The target is a DUF4440 domain-containing protein from Rhodococcus.

Target sequence: MTTPHELRPILDELMEFEPLFHRTRVAMSRDEFDAVVDPEFREIGASGARYTRDYVQSVVERRRLRGEVNDAAELGWRVDRPALSRIAPDTYLVTYRLAQAHRVTERSSIWRFTENRWSVLFHQGTVVESGLEA

Starting minibinder sequence: SEEQKRVIKEIIEKLVEMLKNGASLKEMRRYLKKKYAELGYIITESDALYVLKSMGYPEEISKEIKSVLEYVFGR

In silico complex, binder last:
């Protein structure tokens, strides 16, 4: 999958938020979370667990309070093959492969741009098992 | 909760036992996935690692257990 050339600036902009919740040294505060995460946001974890917005916020808050290393670059994570599709006039699907310390996952997020700001609507991870190819 | 913490401790104890008996990380991940599927609730990576830290295992053991917990419980 290739990103249309005219959409590349949007992809670059959205990749400043991805990997989701891991682009800042300190995990997001509640106010920062509320500013970027849509009220109807939900997430499916890479192992299949379903997370509500409130549950994800609580996880992010606990990581912040515990002082855990949060930034993807400091964690040594690598993003490969980021791609963007416009799926509605103000709505975009971003996908990428995420190499973490002990697993590789495929990631997708749905972002909406309205009122001069980005909101994330959905995130899903999928564990990549070795030997799987399309 | 205290019940969830107790379950996490039991899981970690079993993983340590497996490690000491020569199980591979892949075998330990498979066990954990199966055990986790039997539960009716979510365990976060952060909570599992917090419990592991409280149990005080030597670093070389904790390192291996951490990798298994991160693999299965990671978002």
């Amino acid at each position: 999958m290739t990103t249309p050339h005219e959409l590349r600036p949007i992809l670059d902009e959205l990749m400043e938020f991805e990997p989701l919740f891991h682009r800042t040294r300190v995990a997001m505060s509640r106010d920062e979370f509320d500013a970027v995460v849509d009220p109807e946001f939900r997430e499916i974890g890479a192992s299949g667990a379903r997370y509500t917005r409130d549950y994800v916020q609580s996880v992010v808050e606990r990581r912040r309070l515990r002082g855990e290393v949060n930034d993807a670059a400091e964690l040594g994570w690598r993003v490969d093959r980021p791609a963007l599709s416009r799926i509605a006039p103000d709505t975009y699907l971003v996908t990428y492969r995420l190499a973490q310390a002990h697993r590789v996952t495929e990631r997708s997020s749905i972002w909406r741009f309205t009122e001069n700001r980005w909101s994330v609507l959905f995130h899903q991870g999928t564990v990549v098992e070795s030997g799987l190819e399309a | 909760s205290e019940e969830q913490k107790r379950v996490i401790k039991e899981i970690i104890e079993k993983l340590v036992e497996m490690l000491k008996n020569g199980a591979s990380l892949k075998e330990m991940r498979r066990y954990l996935k199966k055990k986790y599927a039997e539960l009716g609730y979510i365990i976060t990576e952060s909570d599992a690692l917090y419990v592991l830290k409280s149990m005080g295992y030597p670093e070389e053991i904790s390192k291996e257990i951490k990798s298994v917990l991160e693999y299965v419980f990671g978002r």

All structures here are predicted, and every change in binding is computed from them rather than measured.

## Design 1: G74->S/R75->Y

Mutating the binder's last two residues, G74->S/R75->Y, lowers predicted affinity. In the starting binder, the G74 backbone hydrogen-bonds to target R103. Binder R75 rests against target F21, forms a salt bridge with target E43, and uses its backbone to hydrogen-bond to target A46 and R107.

The mutant cannot be placed reliably on the target, so its contacts are unknown, and neither mutation can be blamed alone. The starting binder remains the parent sequence, on which new mutations are made.

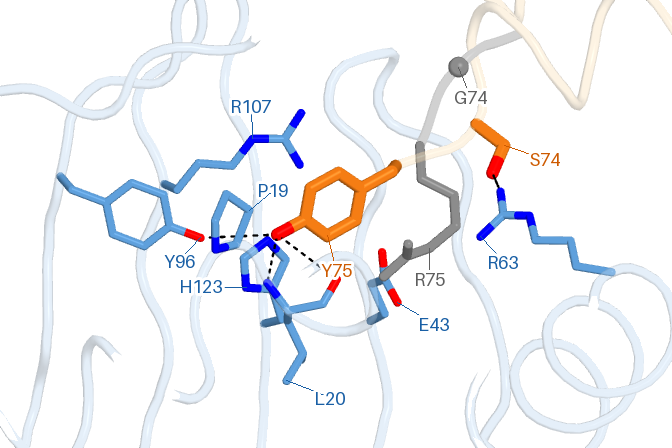
G74->S/R75->Y, with old side chains in gray, new ones in orange, and target residues including E43, R63 and R107 in blue. Throughout, dashed lines are the polar contacts of just the one model drawn; some don't hold up in repeat predictions, and the text doesn't count them.

## Design 2: G74->E

On its own, G74->E ranks lower than the parent sequence and is dropped. No dependable binding mode emerges, leaving the fate of the backbone bond to target R103 unknown. Glycine fits tight spaces and adopts backbone angles that other residues resist, and the binder's terminal loop may need either property.

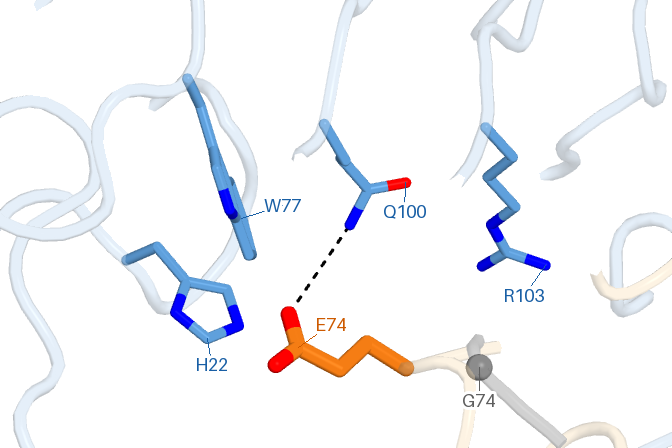
G74->E with target H22, W77, Q100 and R103.

## Design 3: G74->D

The shorter acid, G74->D, is also expected to hurt. Aspartate could in principle pair with target R103, which glycine reaches through its backbone, but the predicted complex is too uncertain to show this. Shortening the acidic side chain evidently does not solve the problem, and glycine stays.

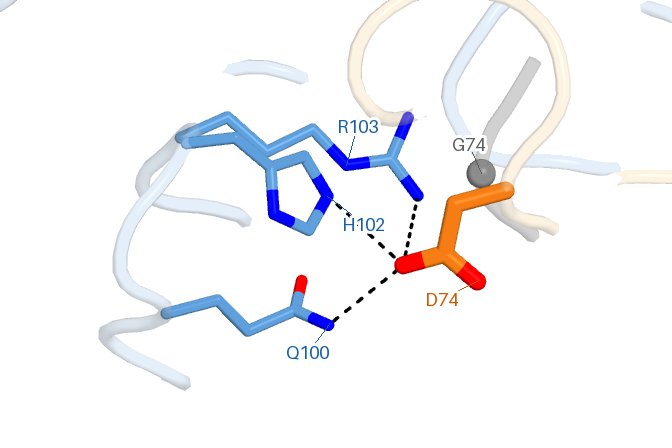
G74->D beside target Q100, H102 and R103.

## Design 4: I42->E

I42->E is predicted to destabilize the complex. Binder I42 lies in the loop before helix 3, nestled against target A49, Y51 and Y55. The glutamate variant has no trustworthy placement. A likely reason is that a carboxylate pays dearly for shedding water against a methyl group and aromatic rings, which suit isoleucine well. The mutation is discarded.

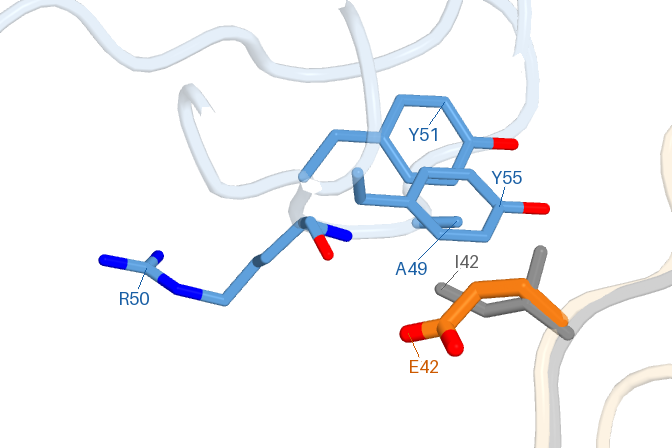
I42->E with target A49, R50, Y51 and Y55.

## Design 5: R75->L

With R75->L, the design is expected to be a weaker binder. Its position on the target is unresolved, so only the old contacts offer a clue. Leucine might replace arginine's packing against target F21, but it cannot form the salt bridge to target E43, suggesting that the charge matters. The parent sequence keeps R75.

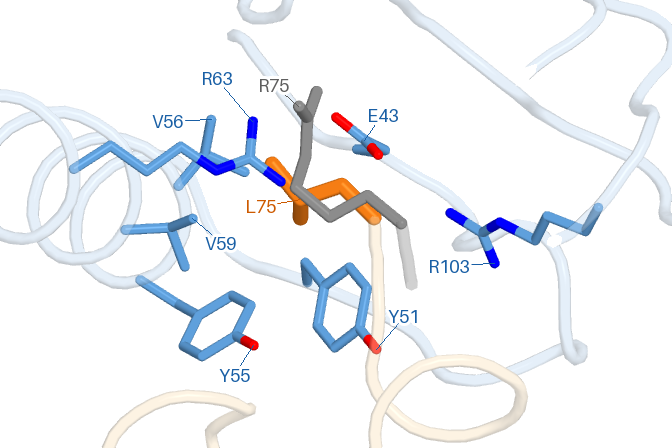
R75->L among target residues including E43, Y51, Y55 and V59.

## Design 6: Y50->E

Y50->E leaves predicted affinity about the same. On binder helix 3, the tyrosine leans against target R66, whereas glutamate forms a salt bridge with that arginine. Meanwhile, binder S46 loses its backbone hydrogen bond to target R66. The gain and the losses plausibly cancel, and the mutation is not carried forward.

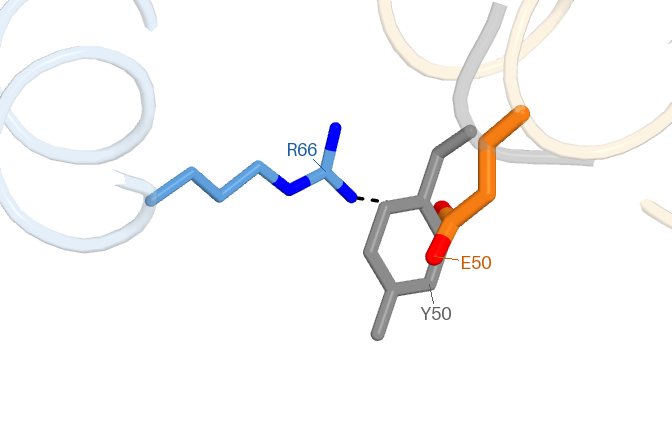
Y50->E next to target R66.

## Design 7: T44->D

T44->D ranks higher and becomes the parent sequence. This binder loop position shifts its packing from target Y55 to V59. Binder S46 also comes to rest on target R63, while binder V72 loses its backbone bond to target S47 and binder R75 leaves target F21.

These exchanges do not clearly explain the gain. Aspartate makes no salt bridge here, though its charge may suit the nearby target arginines R62 and R63.

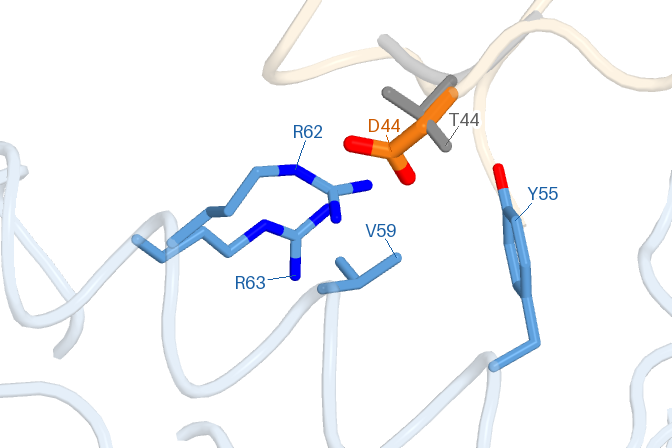
T44->D with target Y55, V59, R62 and R63.

## Design 8: E70->L

E70->L is predicted to stabilize the complex and is kept alongside D44. In the parent sequence, E70 on binder helix 4 now only grazes target H102 and R103. Leucine settles against H102, and a nonpolar side chain probably covers that ring better than a charged one.

Changes elsewhere may contribute. Binder D44 gains a salt bridge to target R62 and binder R75 packs against target E43, although binder S46 and S67 lose their packing with target R63 and H102, respectively.

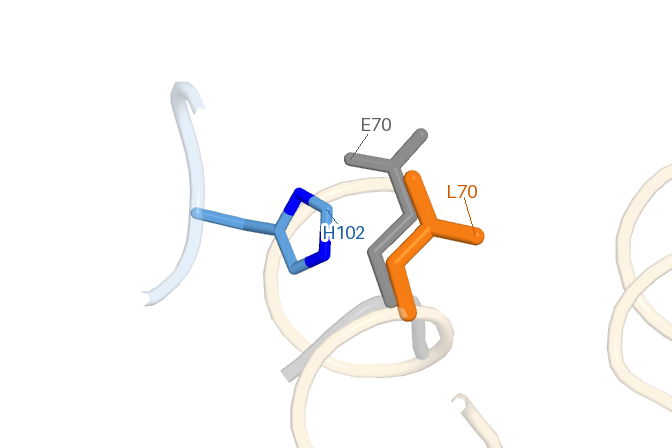
E70->L beside target H102.

## Design 9: Y71->H

Predicted affinity is lower with Y71->H. Binder Y71, on helix 4, lies against target R103 and V127 and hydrogen-bonds to target E129. Histidine preserves the packing and the backbone bond with R103 and adds a hydrogen bond to the backbone of target H102, but it misses V127 and E129. The smaller, more polar ring seems to fill the site less well, so tyrosine stays.

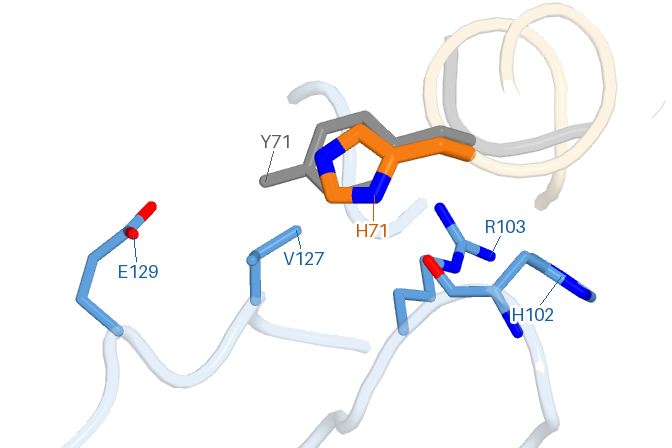
Y71->H with target H102, R103, V127 and E129.

## Design 10: S46->F

S46->F is expected to hurt and is not kept. Near the start of binder helix 3, serine hydrogen-bonds to target R66 and E68. Phenylalanine gives up those bonds and lies against target R63 instead. On such a charged surface, packing by a bulky nonpolar ring is probably poor compensation for lost polar contacts.

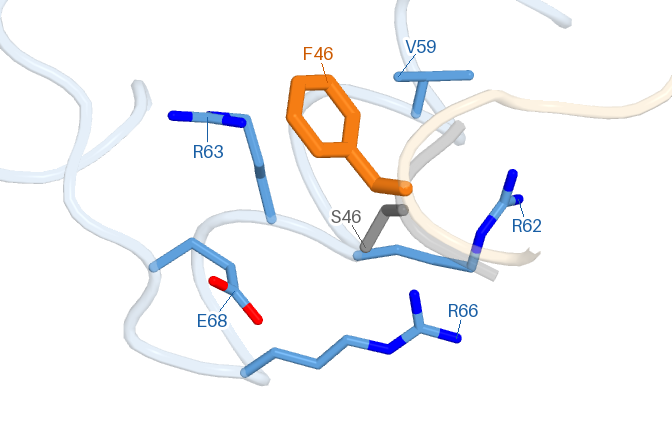
S46->F among target V59, R62, R63, R66 and E68.

## Design 11: Y71->S/G74->E

The pair Y71->S/G74->E ranks far lower and is rejected. No credible arrangement of the complex is found. Serine lacks the ring that binder Y71 lays against target R103 and V127, and G74->E is already unfavorable alone in design 2. Both mutations may disturb the binder's hold around target R103, but their shares cannot be separated.

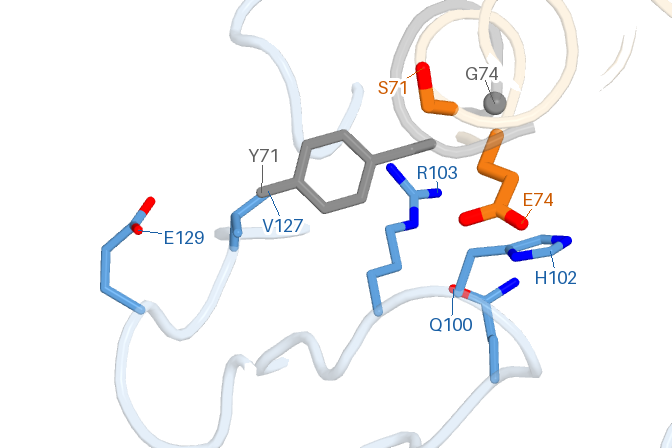
Y71->S/G74->E with target Q100, H102, R103, V127 and E129.

## Design 12: S46->D/Y50->D

With S46->D/Y50->D, predicted affinity is higher, and both mutations join the parent sequence. Binder D46 trades serine's hydrogen bonds for a salt bridge to target R63. One helical turn along, binder D50 replaces tyrosine's packing with salt bridges to target R62 and R66. Nearby, binder D44 leaves target V59 and hydrogen-bonds to target Y55, and binder D47 loses its bridge to target R66.

The likely benefit is an acidic helix face matched to the target's arginine-rich helix. Neither aspartate is tested alone, and the neutral result of Y50->E shows that an acid at position 50 is no guarantee of a gain.

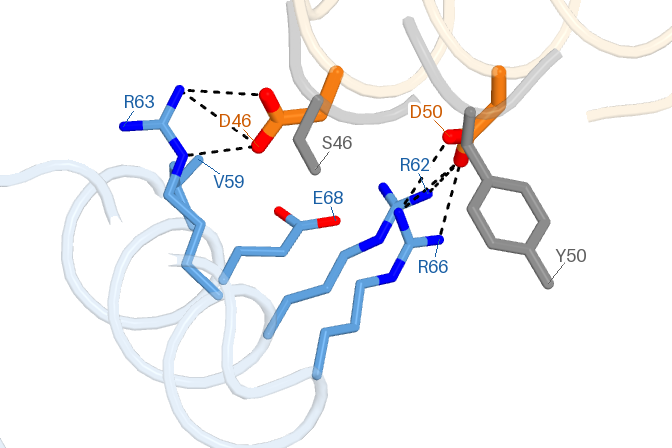
S46->D/Y50->D with target residues including R62, R63 and R66.

## Design 13: I42->Y

The I42->Y design is expected to be a weaker binder than the new parent sequence. Although tyrosine is larger, it touches only target A49, losing isoleucine's contacts with target Y51 and Y55. Together with I42->E, this suggests that the patch prefers a compact, nonpolar side chain. Isoleucine is retained.

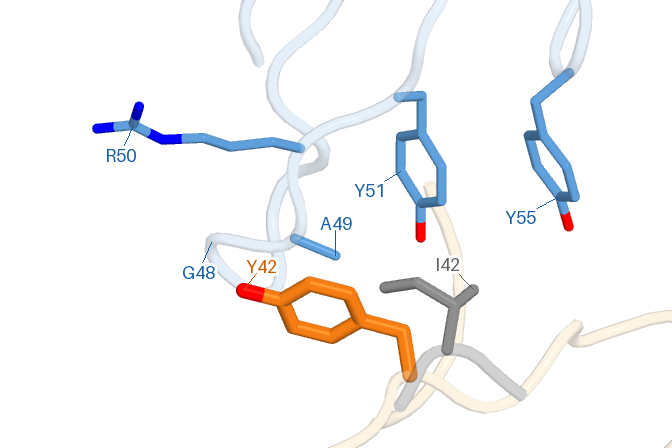
I42->Y with target G48, A49, R50, Y51 and Y55.

## Design 14: Y71->F

Y71->F ranks about level with the parent sequence, which stays unchanged. Phenylalanine keeps the packing against target R103 and V127 and the backbone bond to R103. Target E129 loses both its hydrogen bond to the tyrosine and its salt bridge to binder K33, while binder V72 regains a backbone bond to target S47.

The hydroxyl therefore looks dispensable. Histidine and phenylalanine both forgo target E129, but only histidine loses target V127 and ranks lower, which points to ring packing as the more valuable feature.

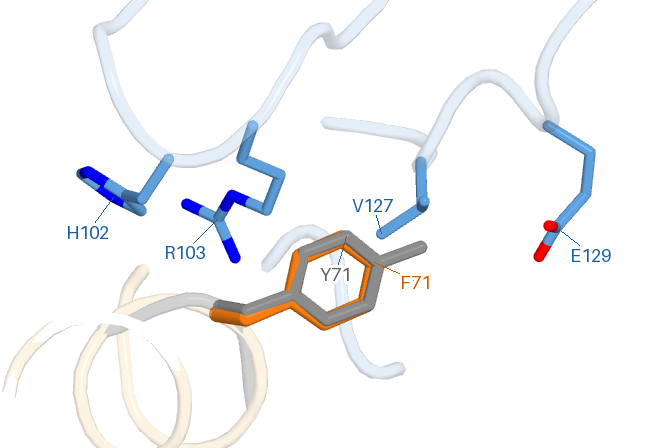
Y71->F beside target H102, R103, V127 and E129.

## Design 15: E45->Q/L70->T

E45->Q/L70->T is predicted to destabilize the complex greatly. E45 on binder helix 3 forms a salt bridge with target R63, whereas neutral glutamine finds no lasting partner. Threonine at binder position 70 merely brushes target H102 and R103, giving up leucine's packing. Binder S67 moves against target H102, and binder D44 loses its bond to target Y55.

Charge pairing and nonpolar packing suffer together, so either or both could account for the drop. Neither mutation is kept.

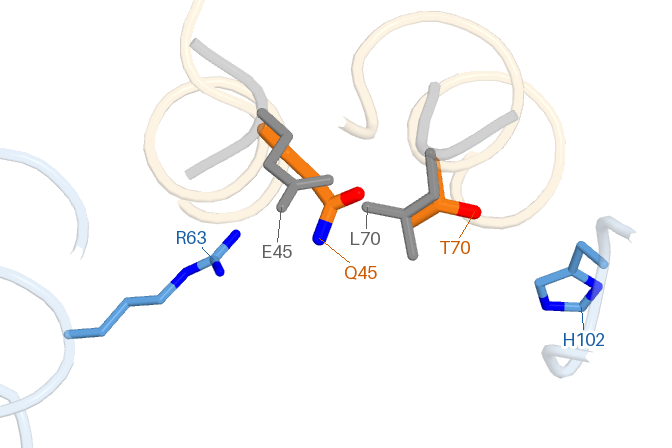
E45->Q/L70->T with target R63 and H102.

## Design 16: D44->E/L70->Y

Predicted affinity is much lower for D44->E/L70->Y, and the pair is set aside. At binder position 44, glutamate lies against target Y55 and V59, losing aspartate's hydrogen bond to Y55 and salt bridge to target R62. At binder position 70, tyrosine leaves target H102 to pack and hydrogen-bond with target Q100. Each longer side chain may overshoot its former partners, though this design isolates neither effect.

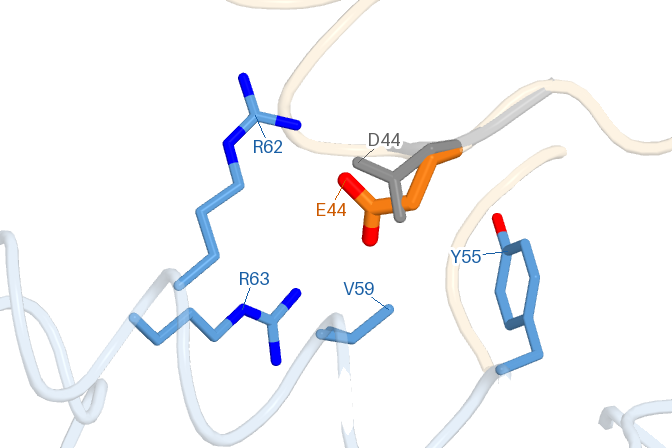
D44->E among target Y55, V59, R62 and R63.

## Design 17: I42->P/G74->D

I42->P/G74->D is expected to hurt badly. Binder P42 still touches target Y51 and Y55 but loses target A49, which binder Y36 now contacts along with Y51. Binder D74 keeps the backbone bond to target R103, adds packing and a salt bridge there, and hydrogen-bonds to target Q100. Elsewhere, binder D50 loses its bridge to target R62.

With so much gained, the contacts alone do not explain the large drop. Adding proline and removing glycine both restrict the backbone, so loop strain is a possibility. The parent sequence stands.

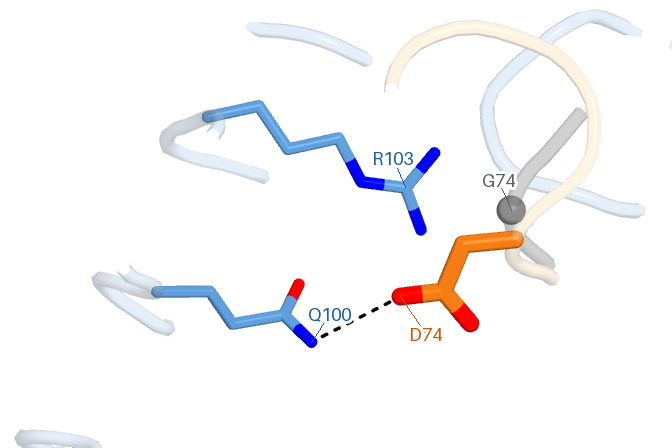
G74->D next to target Q100 and R103.

## Design 18: R75->Y

Made alone, R75->Y ranks lower and is not adopted. In the current parent sequence, binder R75 packs against target E43 and Y51, forms a salt bridge with E43, and bonds backbone to backbone with target A46. Tyrosine lies against target Y51 and V59 and retains backbone bonds to target R103 and R107, but loses E43 and A46. Those losses apparently outweigh any relief from removing a positive charge close to target R63.

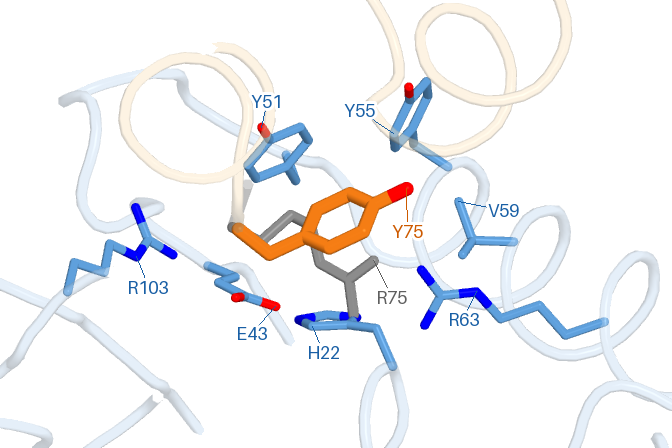
R75->Y with target residues including E43, Y51, V59 and R63.

## Design 19: S67->N/R75->L

S67->N/R75->L is expected to give a far weaker binder, and neither mutation is kept. On binder helix 4, asparagine packs against target H102, which serine hardly reaches. Binder L75 rests on target F21 and Y51 but, like tyrosine, loses target E43 and A46. New salt bridges link binder E45 and D46 to target R23, and binder K66 to target E74, without rescuing the design.

Losing arginine probably contributes, since R75->L also ranks lower in design 5, but the effect of S67->N alone is unknown.

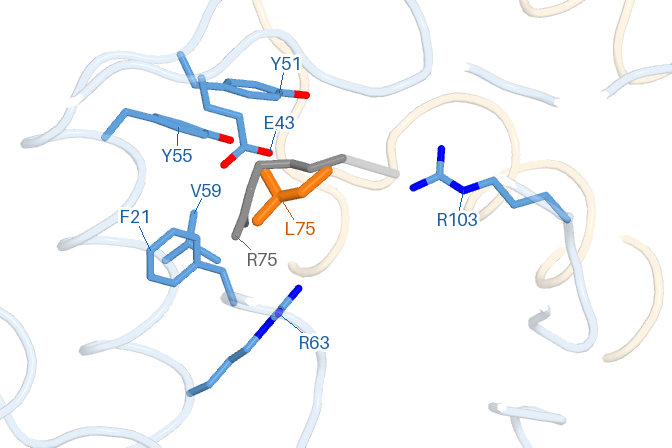
R75->L with target residues including F21, E43, Y51 and R103.

## The resulting binder and its target

The best design overall is design 12, which carries T44->D/S46->D/Y50->D/E70->L and ranks far higher than the starting binder, with a confidently predicted interface.

Final sequence: SEEQKRVIKEIIEKLVEMLKNGASLKEMRRYLKKKYAELGYIIDEDDALDVLKSMGYPEEISKEIKSVLLYVFGR

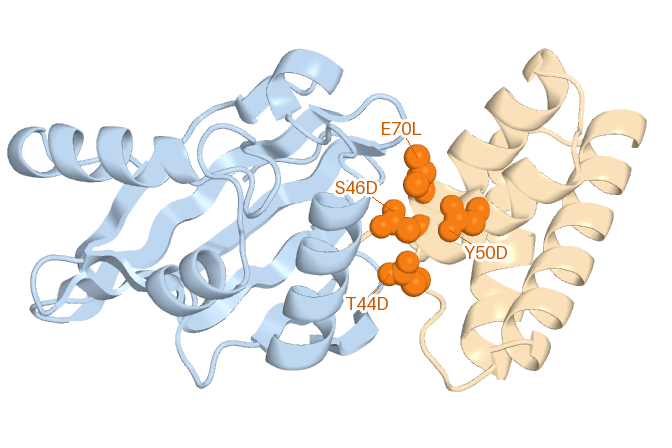
The whole final complex, with the target in pale blue, the binder in pale orange, and side chains that differ from the start as orange spheres.

The predictions favor a binder that presents an acidic surface to target R62, R63 and R66, supplied here by binder D44, E45, D46, D47 and D50. Beside it, they favor a compact hydrophobic residue, isoleucine, at binder position 42 against target A49, Y51 and Y55.

Toward the binder's C-terminus, they favor leucine at 70 against target H102, and tyrosine or phenylalanine at 71 against target R103 and V127. The chain does best ending in glycine at 74 and arginine at 75, which offer backbone hydrogen bonds and a positive charge for target E43.

The binder changes to avoid, by these predictions, are a charge or a large ring at 42, a bulky nonpolar ring at 46, a smaller polar residue at 71, an acid at 74 and an uncharged residue at 75. Changes to binder D44, E45 and L70 also deserve caution, although that evidence comes largely from paired mutations. Added negative charge is expected to help only opposite the target's arginine-rich helix, and a new contact should always be weighed against the ones it displaces.